Scientist: The surface this binder covers on Exosporium protein C, from an unclassified Bacillus, is made of strands and neighboring loops, with both hydrophobic and charged side chains.

The target sequence is MTRLLDARTSQNASFANSINVPLENEPVLIGVVGLNIYEATGPVTAQFSGTLSLEFRDVGVGEDVGVTIRVVRGVDLVADPTVYSATETYTLSNAGDITQAVVTFEGSDYNVVADDLLIYTVYVNNARLTGFMPFRIGPESFNAEVYDNS

The starting binder, a 93-residue minibinder, is HRRIRRVDIDANRNDLNAQAQIRRDDDGDLRVNILFLFDGRIFLLKLRLDEDGRILEARAEDLRDRRELDVRVLEFSRRGERARVVADMEIDD

Co-folded model of the target and the binder:
């Protein structure tokens, strides 16, 4: 029997243009959720989702820009397992245009090694090594929910 | 380099900067987990309080380094799922 154990949100910004943060090549933490799984009696599964918004400024015609998104079970990109990884890229058509994109992601996790607190973190970085740098402008949030499948 | 830092954490269920998970166990003790960001790092503060509100246990961990930190809780209060903690913690620079 499947039942909800916990659901959490992690919210940085609710509205477009409410933040203005460069998205660099170095991964940056944008979300953290801690889910209580203490009462689990069967296999634990999780579902997660999130959003961030990017603005592309002064990017040349035909240049590629993008974002890499990674969800980690745990807190550390190196030491803890990545359970979701995606890259979204954009090829811009017009020089000098400002283009905004709302990027959403969702995924799931299973084979969770049980303890009393299950943590997911989200890291994002600029997908390109060029000098073009998107800006995180909001909204920006991360959500997760966890189920006992006993 | 370790320093004693005073942290004043105002945690609710859903805030990125500080989240609290609060439950009462079968013995009647209050168990509080506070997951919070400080200087771009993720910390976990675990409290257990008895039915009279006395702190029975306080543990703190830097979750990236998986290292237990010395902690002394100075204040704790709770309103529903919101918790406020003032503590001195040994935090690396």
């Amino acid at each position: 029997m499947t039942r909800l154990l916990d659901a959490r949100t992690s919210q940085n910004a609710s509205f477009a243009n409410s933040i203005n943060v460069p998205l660099e090549n170095e991964p940056v933490l944008i979300g953290v959720v801690g889910l209580n799984i203490y009462e689990a009696t069967g296999p634990v599964t999780a579902q997660f989702s999130g959003t961030l918004s990017l603005e592309f400024r002064d990017v040349g015609v035909g240049e590629d820009v993008g974002v890499t998104i990674r969800v980690v079970r745990g807190v550390d990109l190196v030491a803890d397992p990545t359970v979701y990884s995606a890259t979204e890229t954009y090829t811009l058509s017009n020089a000098g245009d400002i283009t905004q994109a709302v990027v959403t992601f969702e995924g799931s996790d299973y084979n969770v090694v049980a303890d009393d607190l299950l943590i997911y973190t989200v890291y994002v970085n600029n997908a390109r090594l060029t000098g073009f740098m998107p800006f995180r402008i909001g909204p920006e949030s991360f959500n997760a929910e966890v189920y006992d499948n006993s | 380099h370790r320093r004693i830092r005073r942290v004043d954490i105002d945690a609710n269920r859903n805030d990125l900067n500080a989240q609290a998970q609060i439950r009462r166990d079968d013995d009647g003790d209050l168990r509080v987990n506070i997951l919070f960001l400080f200087d771009g790092r993720i910390f976990l503060l675990k409290l257990r309080l008895d039915e009279d509100g006395r702190i029975l246990e306080a543990r703190a961990e830097d979750l990236r380094d998986r290292r237990e930190l010395d902690v002394r809780v100075l204040e704790f209060s709770r309103r529903g799922e919101r918790a406020r903690v003032v503590a001195d913690m040994e935090i690396d620079d």

How do we judge a mutation in the binder?

Colleague: Each candidate is compared with the template, the best design so far. All structures and effects come from computational prediction, not measurement.

Scientist: What does leucine in place of Ile55, in a loop, do?

Colleague: It is predicted to be harmless, with no advantage. Neither side chain touches the target steadily, so the template stays.

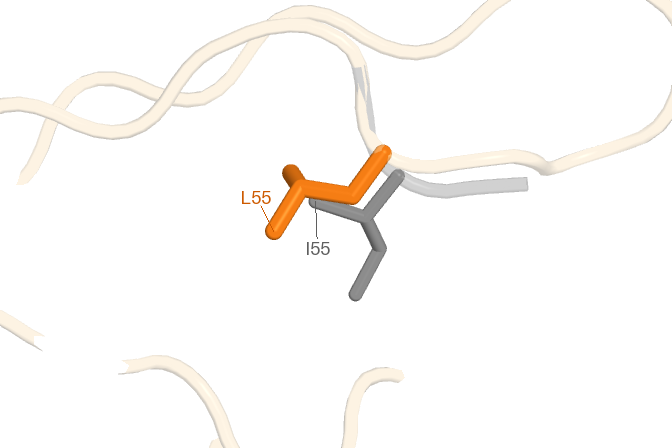
Leucine in place of Ile55, with the old side chain gray and the new one orange; target residues, blue in these close-ups, are too distant to appear here. Here and below, any dashes link polar atoms that lie close in one sampled model; the discussion ignores those that don't recur across predictions.

Scientist: And tyrosine in place of Arg23, on the second strand?

Colleague: That is a predicted gain. Arginine rests against target Tyr38. Tyrosine keeps that contact and also packs against and hydrogen-bonds to target Asp116. Nearby, binder Asp26 gains hydrogen bonds to target Tyr38, and binder Asn33 gains one to Asp116. A rigid ring with a polar tip seems to suit this partly aromatic, partly acidic patch. Tyr23 enters the template.

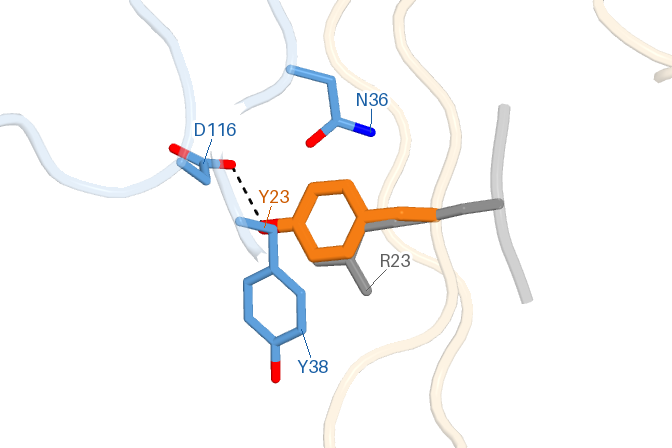
Tyrosine in place of Arg23, with target Asn36, Tyr38 and Asp116.

Scientist: What about valine in place of Leu37, on the third strand?

Colleague: The computed effect is neutral. Leucine lies against target Leu29, while the shorter valine only grazes target Val32. That hydrophobic contact appears dispensable, but the template keeps leucine.

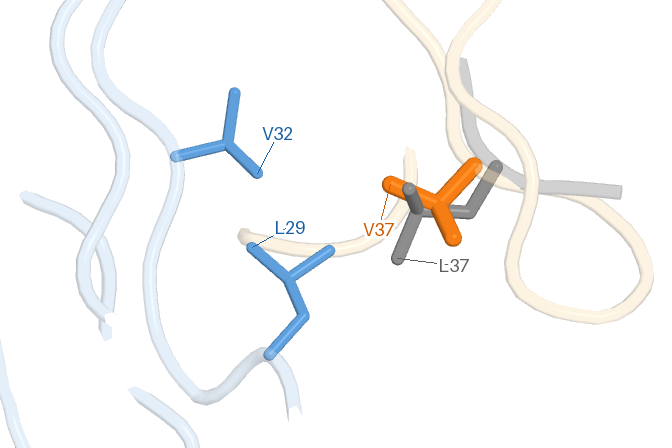
Valine in place of Leu37, with target Leu29 and Val32.

Scientist: On the same strand, how does valine in place of Asn33 fare?

Colleague: It is computed to be strongly unfavorable. Valine reaches target Leu117 but cannot make asparagine's hydrogen bond to target Asp116. Binder Tyr23 also stops packing on Asp116, and binder Asp26 loses a hydrogen bond to target Tyr38. The amide probably supports a polar network that hydrophobic contact cannot replace. Asn33 stays.

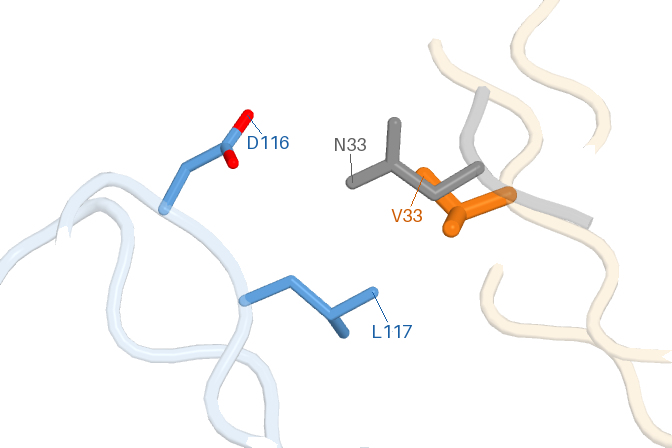
Valine in place of Asn33, with target Asp116 and Leu117.

Scientist: Suppose we combine glutamine in place of Arg13, in a loop, with arginine in place of Lys46, on the fourth strand?

Colleague: Together they are expected to enhance affinity. Arg13 forms a salt bridge with target Asp6 and a hydrogen bond to the backbone of target Ala7, but it also lies against the like charge of target Arg8. Glutamine makes no steady contact. Arg46 preserves lysine's salt bridge with target Asp116. Relief of repulsion or better pairing with the aspartate could explain the result, but neither mutation is isolated. Both are carried forward.

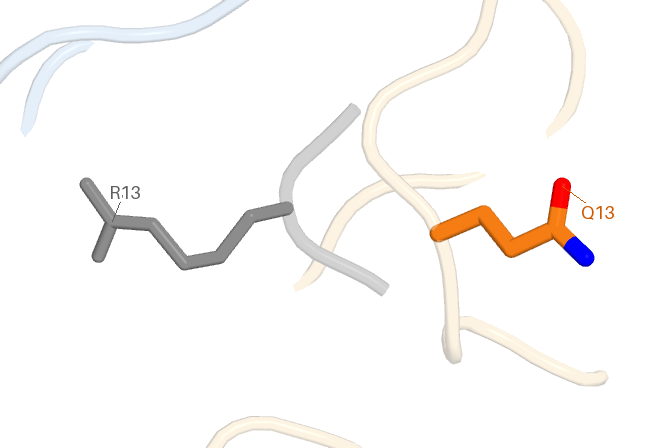
Glutamine in place of Arg13, with the old binder laid onto the new pose and no target residue near enough to draw.

Scientist: What happens with valine in place of Ile42, on the fourth strand?

Colleague: Predicted affinity hardly changes. Isoleucine contacts target Leu29 and Val75, and valine holds on to Val75 alone. A slightly smaller hydrophobic side chain seems adequate here, though the template retains isoleucine.

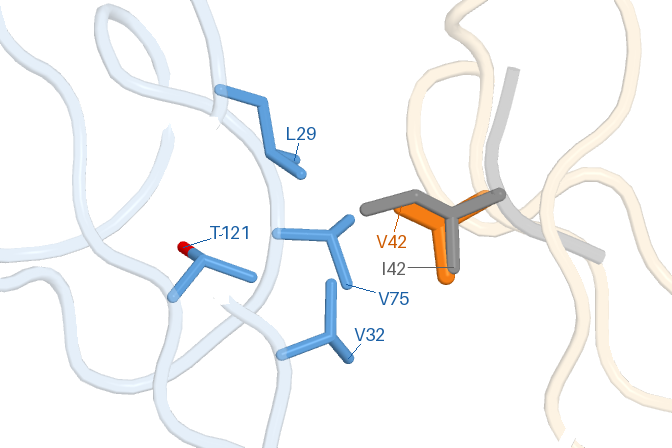
Valine in place of Ile42, with target Leu29, Val32, Val75 and Thr121.

Scientist: How about leucine in place of Tyr23, along with glutamine in place of Arg64 in a loop?

Colleague: The pair is a large predicted loss. Leucine still meets target Tyr38 but gives up the packing and hydrogen bond with target Asp116, and binder Asp26 loses its hydrogen bonds to Tyr38. Gln64 settles against target Val75, which arginine only brushes. Removing the tyrosine is a plausible cause, since it undoes contacts that arrived with it, but the second mutation may contribute. Neither is kept.

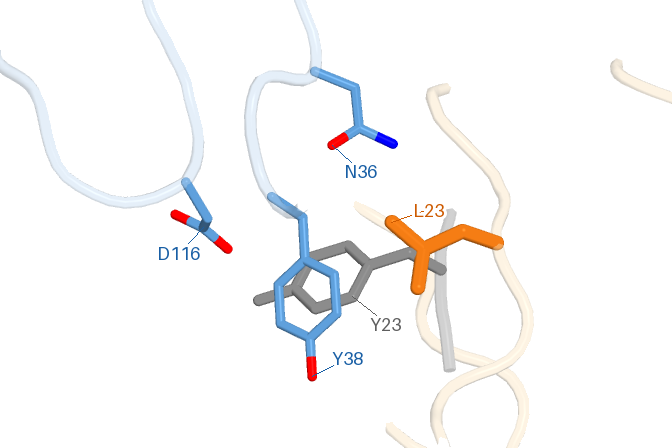
Leucine in place of Tyr23, with target Asn36, Tyr38 and Asp116.

Scientist: And proline in place of Ala20, on the second strand?

Colleague: It is computed to be neutral. Both residues make a backbone hydrogen bond to target Arg8. Proline has no amide hydrogen, but its carbonyl can still accept a bond. The template keeps alanine.

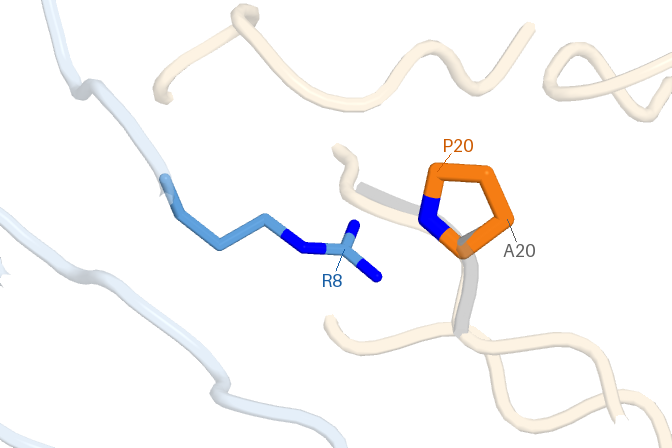
Proline in place of Ala20, with target Arg8.

Scientist: What does valine in place of Leu37 do on the present template?

Colleague: Again, no real change is predicted. Leucine's packing on target Leu29 gives way to glancing contact with Leu29 and Val32, which apparently costs little. Leucine remains.

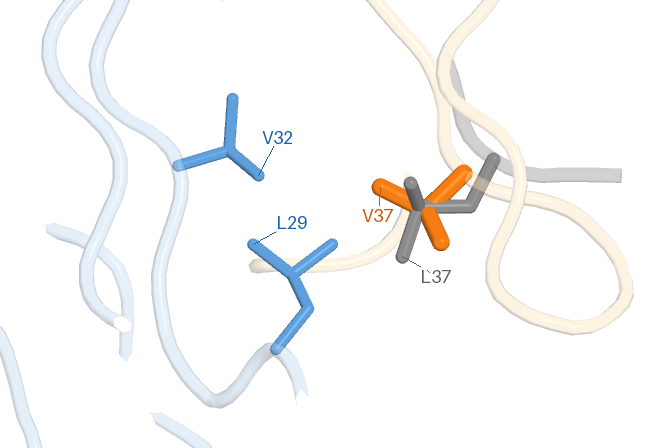
Valine in place of Leu37, with target Leu29 and Val32.

Scientist: What about glutamine in place of Asn14, in a loop, plus histidine in place of Gln21, on the second strand?

Colleague: The combination is predicted to be harmless, without a gain. Gln14 loses asparagine's backbone hydrogen bond to target Thr9 and scarcely touches it. His21 keeps glutamine's packing on target Gly34, Asn36 and Leu117 and its hydrogen bond to the Gly34 backbone, while adding contacts with target Arg8 and Leu35. The effects might cancel, or both might be small. The template is unchanged.

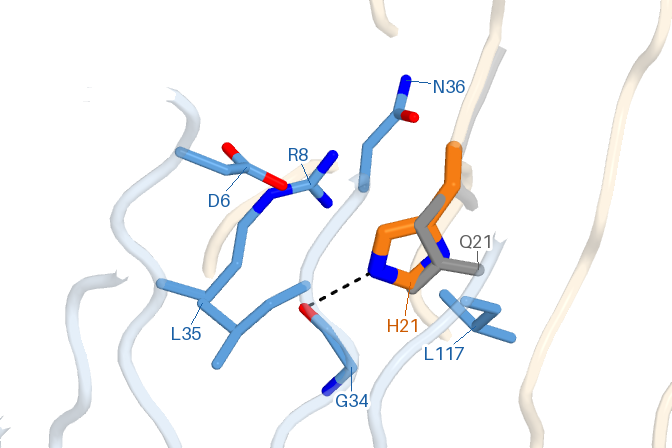
Histidine in place of Gln21, with target Asp6, Arg8, Gly34, Leu35, Asn36 and Leu117.

Scientist: And phenylalanine in place of Gln21, by itself?

Colleague: This is computed to be favorable. The hydrogen bond to the backbone of target Gly34 disappears, but the ring packs on target Arg8 and Leu35 as well as Gly34, Asn36 and Leu117. Glycine leaves room for a flat ring, and arginine can pair well with an aromatic face, so broad packing probably outweighs the lost bond. Histidine reaches the same residues, but its companion mutation prevents a clean comparison. Phe21 joins the template.

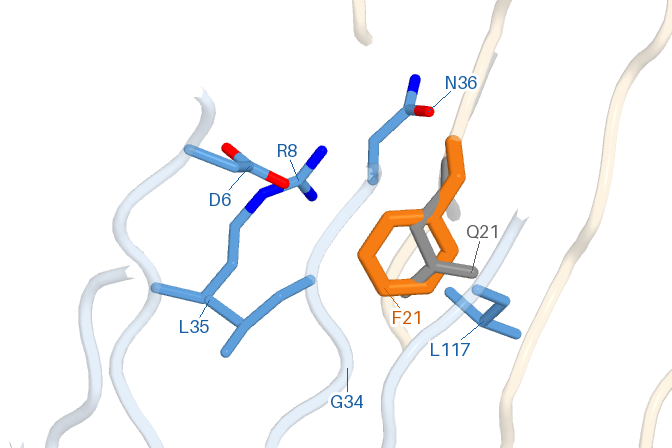
Phenylalanine in place of Gln21, with target Asp6, Arg8, Gly34, Leu35, Asn36 and Leu117.

Scientist: What comes of glycine in place of His1, at the start of the chain?

Colleague: Affinity is expected to stay about level. Neither residue has a lasting contact with the target, and the mutation is not adopted.

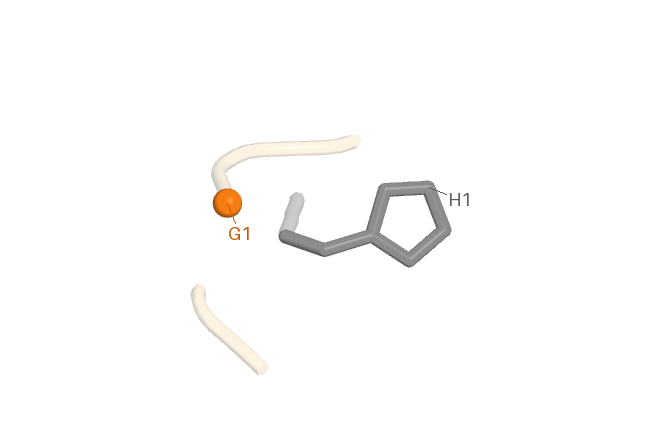
Glycine in place of His1, with no target residue close enough to show.

Scientist: How does proline in place of Ala20 fare with Phe21 beside it?

Colleague: Now it is predicted to be harmful. The backbone hydrogen bond to target Arg8 survives, but binder Asn33 loses its bond to target Asp116. Proline may constrain the strand in a way that matters more beside phenylalanine, though the local contacts don't explain the difference. Alanine stays.

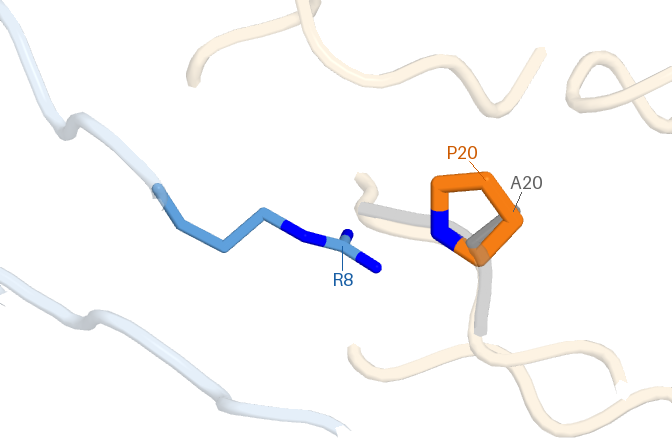
Proline in place of Ala20, with target Arg8.

Scientist: Farther along that strand, what about tyrosine in place of Asp25?

Colleague: It is expected to reduce affinity sharply. Tyrosine packs against target Tyr38, which aspartate hardly reaches. However, binder Asp26 loses its backbone and side-chain hydrogen bonds to Tyr38, and binder Ile22 loses its backbone bond to target Asn36. The bulky ring probably disturbs how the strand lies along the target. The template keeps Asp25.

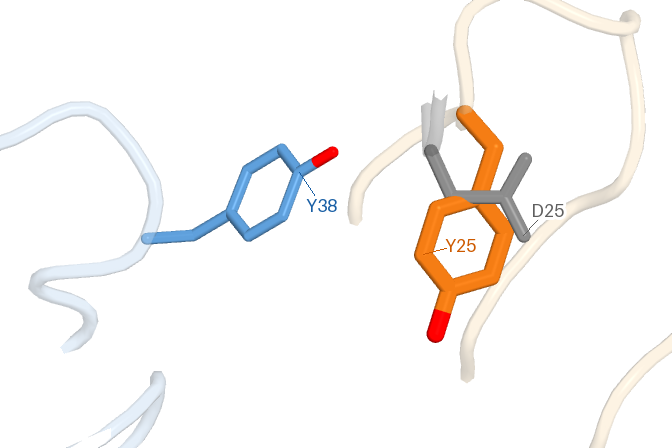
Tyrosine in place of Asp25, with target Tyr38.

Scientist: And lysine in place of Asp26, in the adjoining loop?

Colleague: The prediction is essentially unchanged. The side-chain hydrogen bond to target Tyr38 goes, while the backbone bond persists. Even a reversed charge seems tolerated, but the template stays as it is.

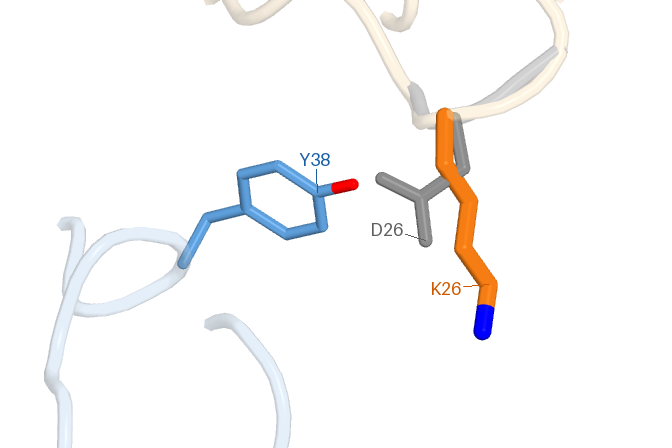
Lysine in place of Asp26, with target Tyr38.

Scientist: What if proline in place of Gln13 comes with valine in place of Ile42?

Colleague: That is a predicted loss. Position 13 has no steady target contact before or after. Val42 keeps target Val32 and Val75 but lets go of Leu29, and binder Ile22 loses its backbone bond to target Asn36. Valine alone is neutral on an earlier template, which casts suspicion on proline stiffening the loop, but the changed background leaves that uncertain. Both are dropped.

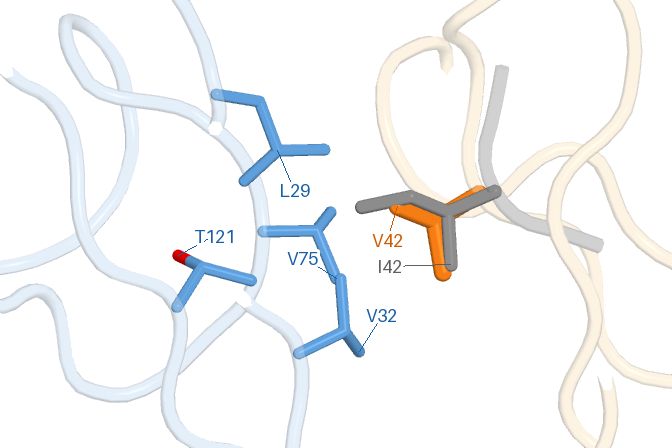
Valine in place of Ile42, with target Leu29, Val32, Val75 and Thr121.

Scientist: What does phenylalanine in place of Asp26 do?

Colleague: It is computed to make little difference. Like lysine, it keeps only the backbone hydrogen bond to target Tyr38. With acidic, basic and aromatic side chains faring alike, the backbone seems to be what counts. Aspartate remains.

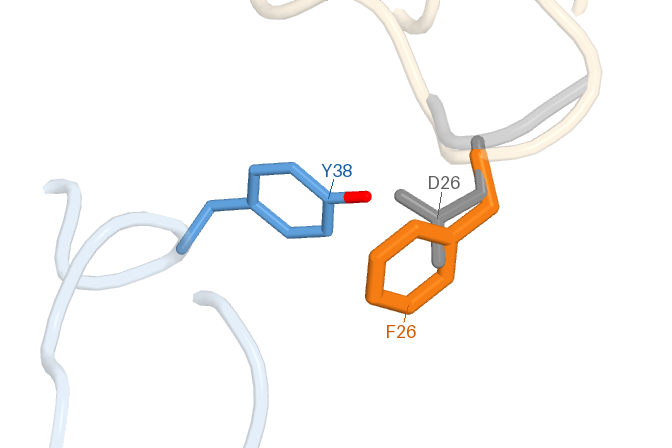
Phenylalanine in place of Asp26, with target Tyr38.

Scientist: And aspartate in place of Ile42?

Colleague: That is predicted to be very harmful. Isoleucine sits against target Leu29, Val32 and Val75, whereas aspartate barely reaches Val75. The binder shifts, its Gln19 loses a hydrogen bond to the backbone of target Gly34, and its Phe21 leaves target Leu35 and Asn36. A charge is costly to bury among hydrophobic side chains, which would explain why valine is tolerated and aspartate is not. Ile42 stays.

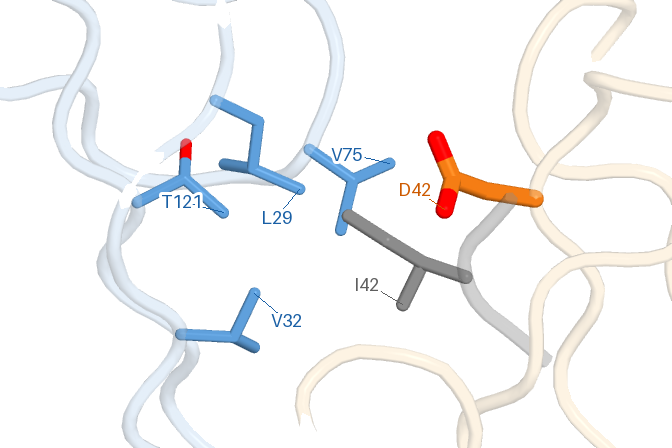
Aspartate in place of Ile42, with target Leu29, Val32, Val75 and Thr121.

Scientist: Which design comes out best overall?

Colleague: The template carrying Gln13, Phe21, Tyr23 and Arg46. It is a large predicted gain over the start, and its interface is modelled with confidence.

Its sequence is HRRIRRVDIDANQNDLNAQAFIYRDDDGDLRVNILFLFDGRIFLLRLRLDEDGRILEARAEDLRDRRELDVRVLEFSRRGERARVVADMEIDD

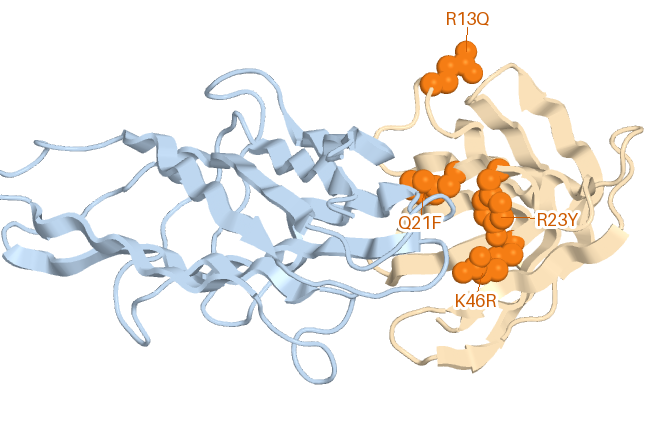
The whole final complex, with the target pale blue, the binder pale orange and the side chains that differ from the start as orange spheres.

Scientist: So what does this target want from a binder?

Colleague: The predictions favor a second strand that lies closely along the target, with backbone hydrogen bonds from binder positions 20 and 22, and from 26 in the next loop, to target Arg8, Asn36 and Tyr38. On that strand they favor phenylalanine at 21, over target Gly34 and between Arg8 and Leu117, and tyrosine at 23, spanning target Tyr38 and Asp116. That aspartate is best served by polar partners, with the binder's Asn33 and Arg46 joining the tyrosine. Binder position 42 calls for a hydrophobic side chain against target Leu29, Val32 and Val75. Glutamine at 13 is favored together with Arg46, though their separate shares are unknown.

The side chains at binder positions 1, 26, 37 and 55 tolerate the mutations tried. The predictions argue against aspartate at 42, valine at 33, a bulky ring at 25 and proline at 20 beside Phe21. Less certainly, since each comes paired with another mutation, they also argue against leucine at 23 and proline at 13.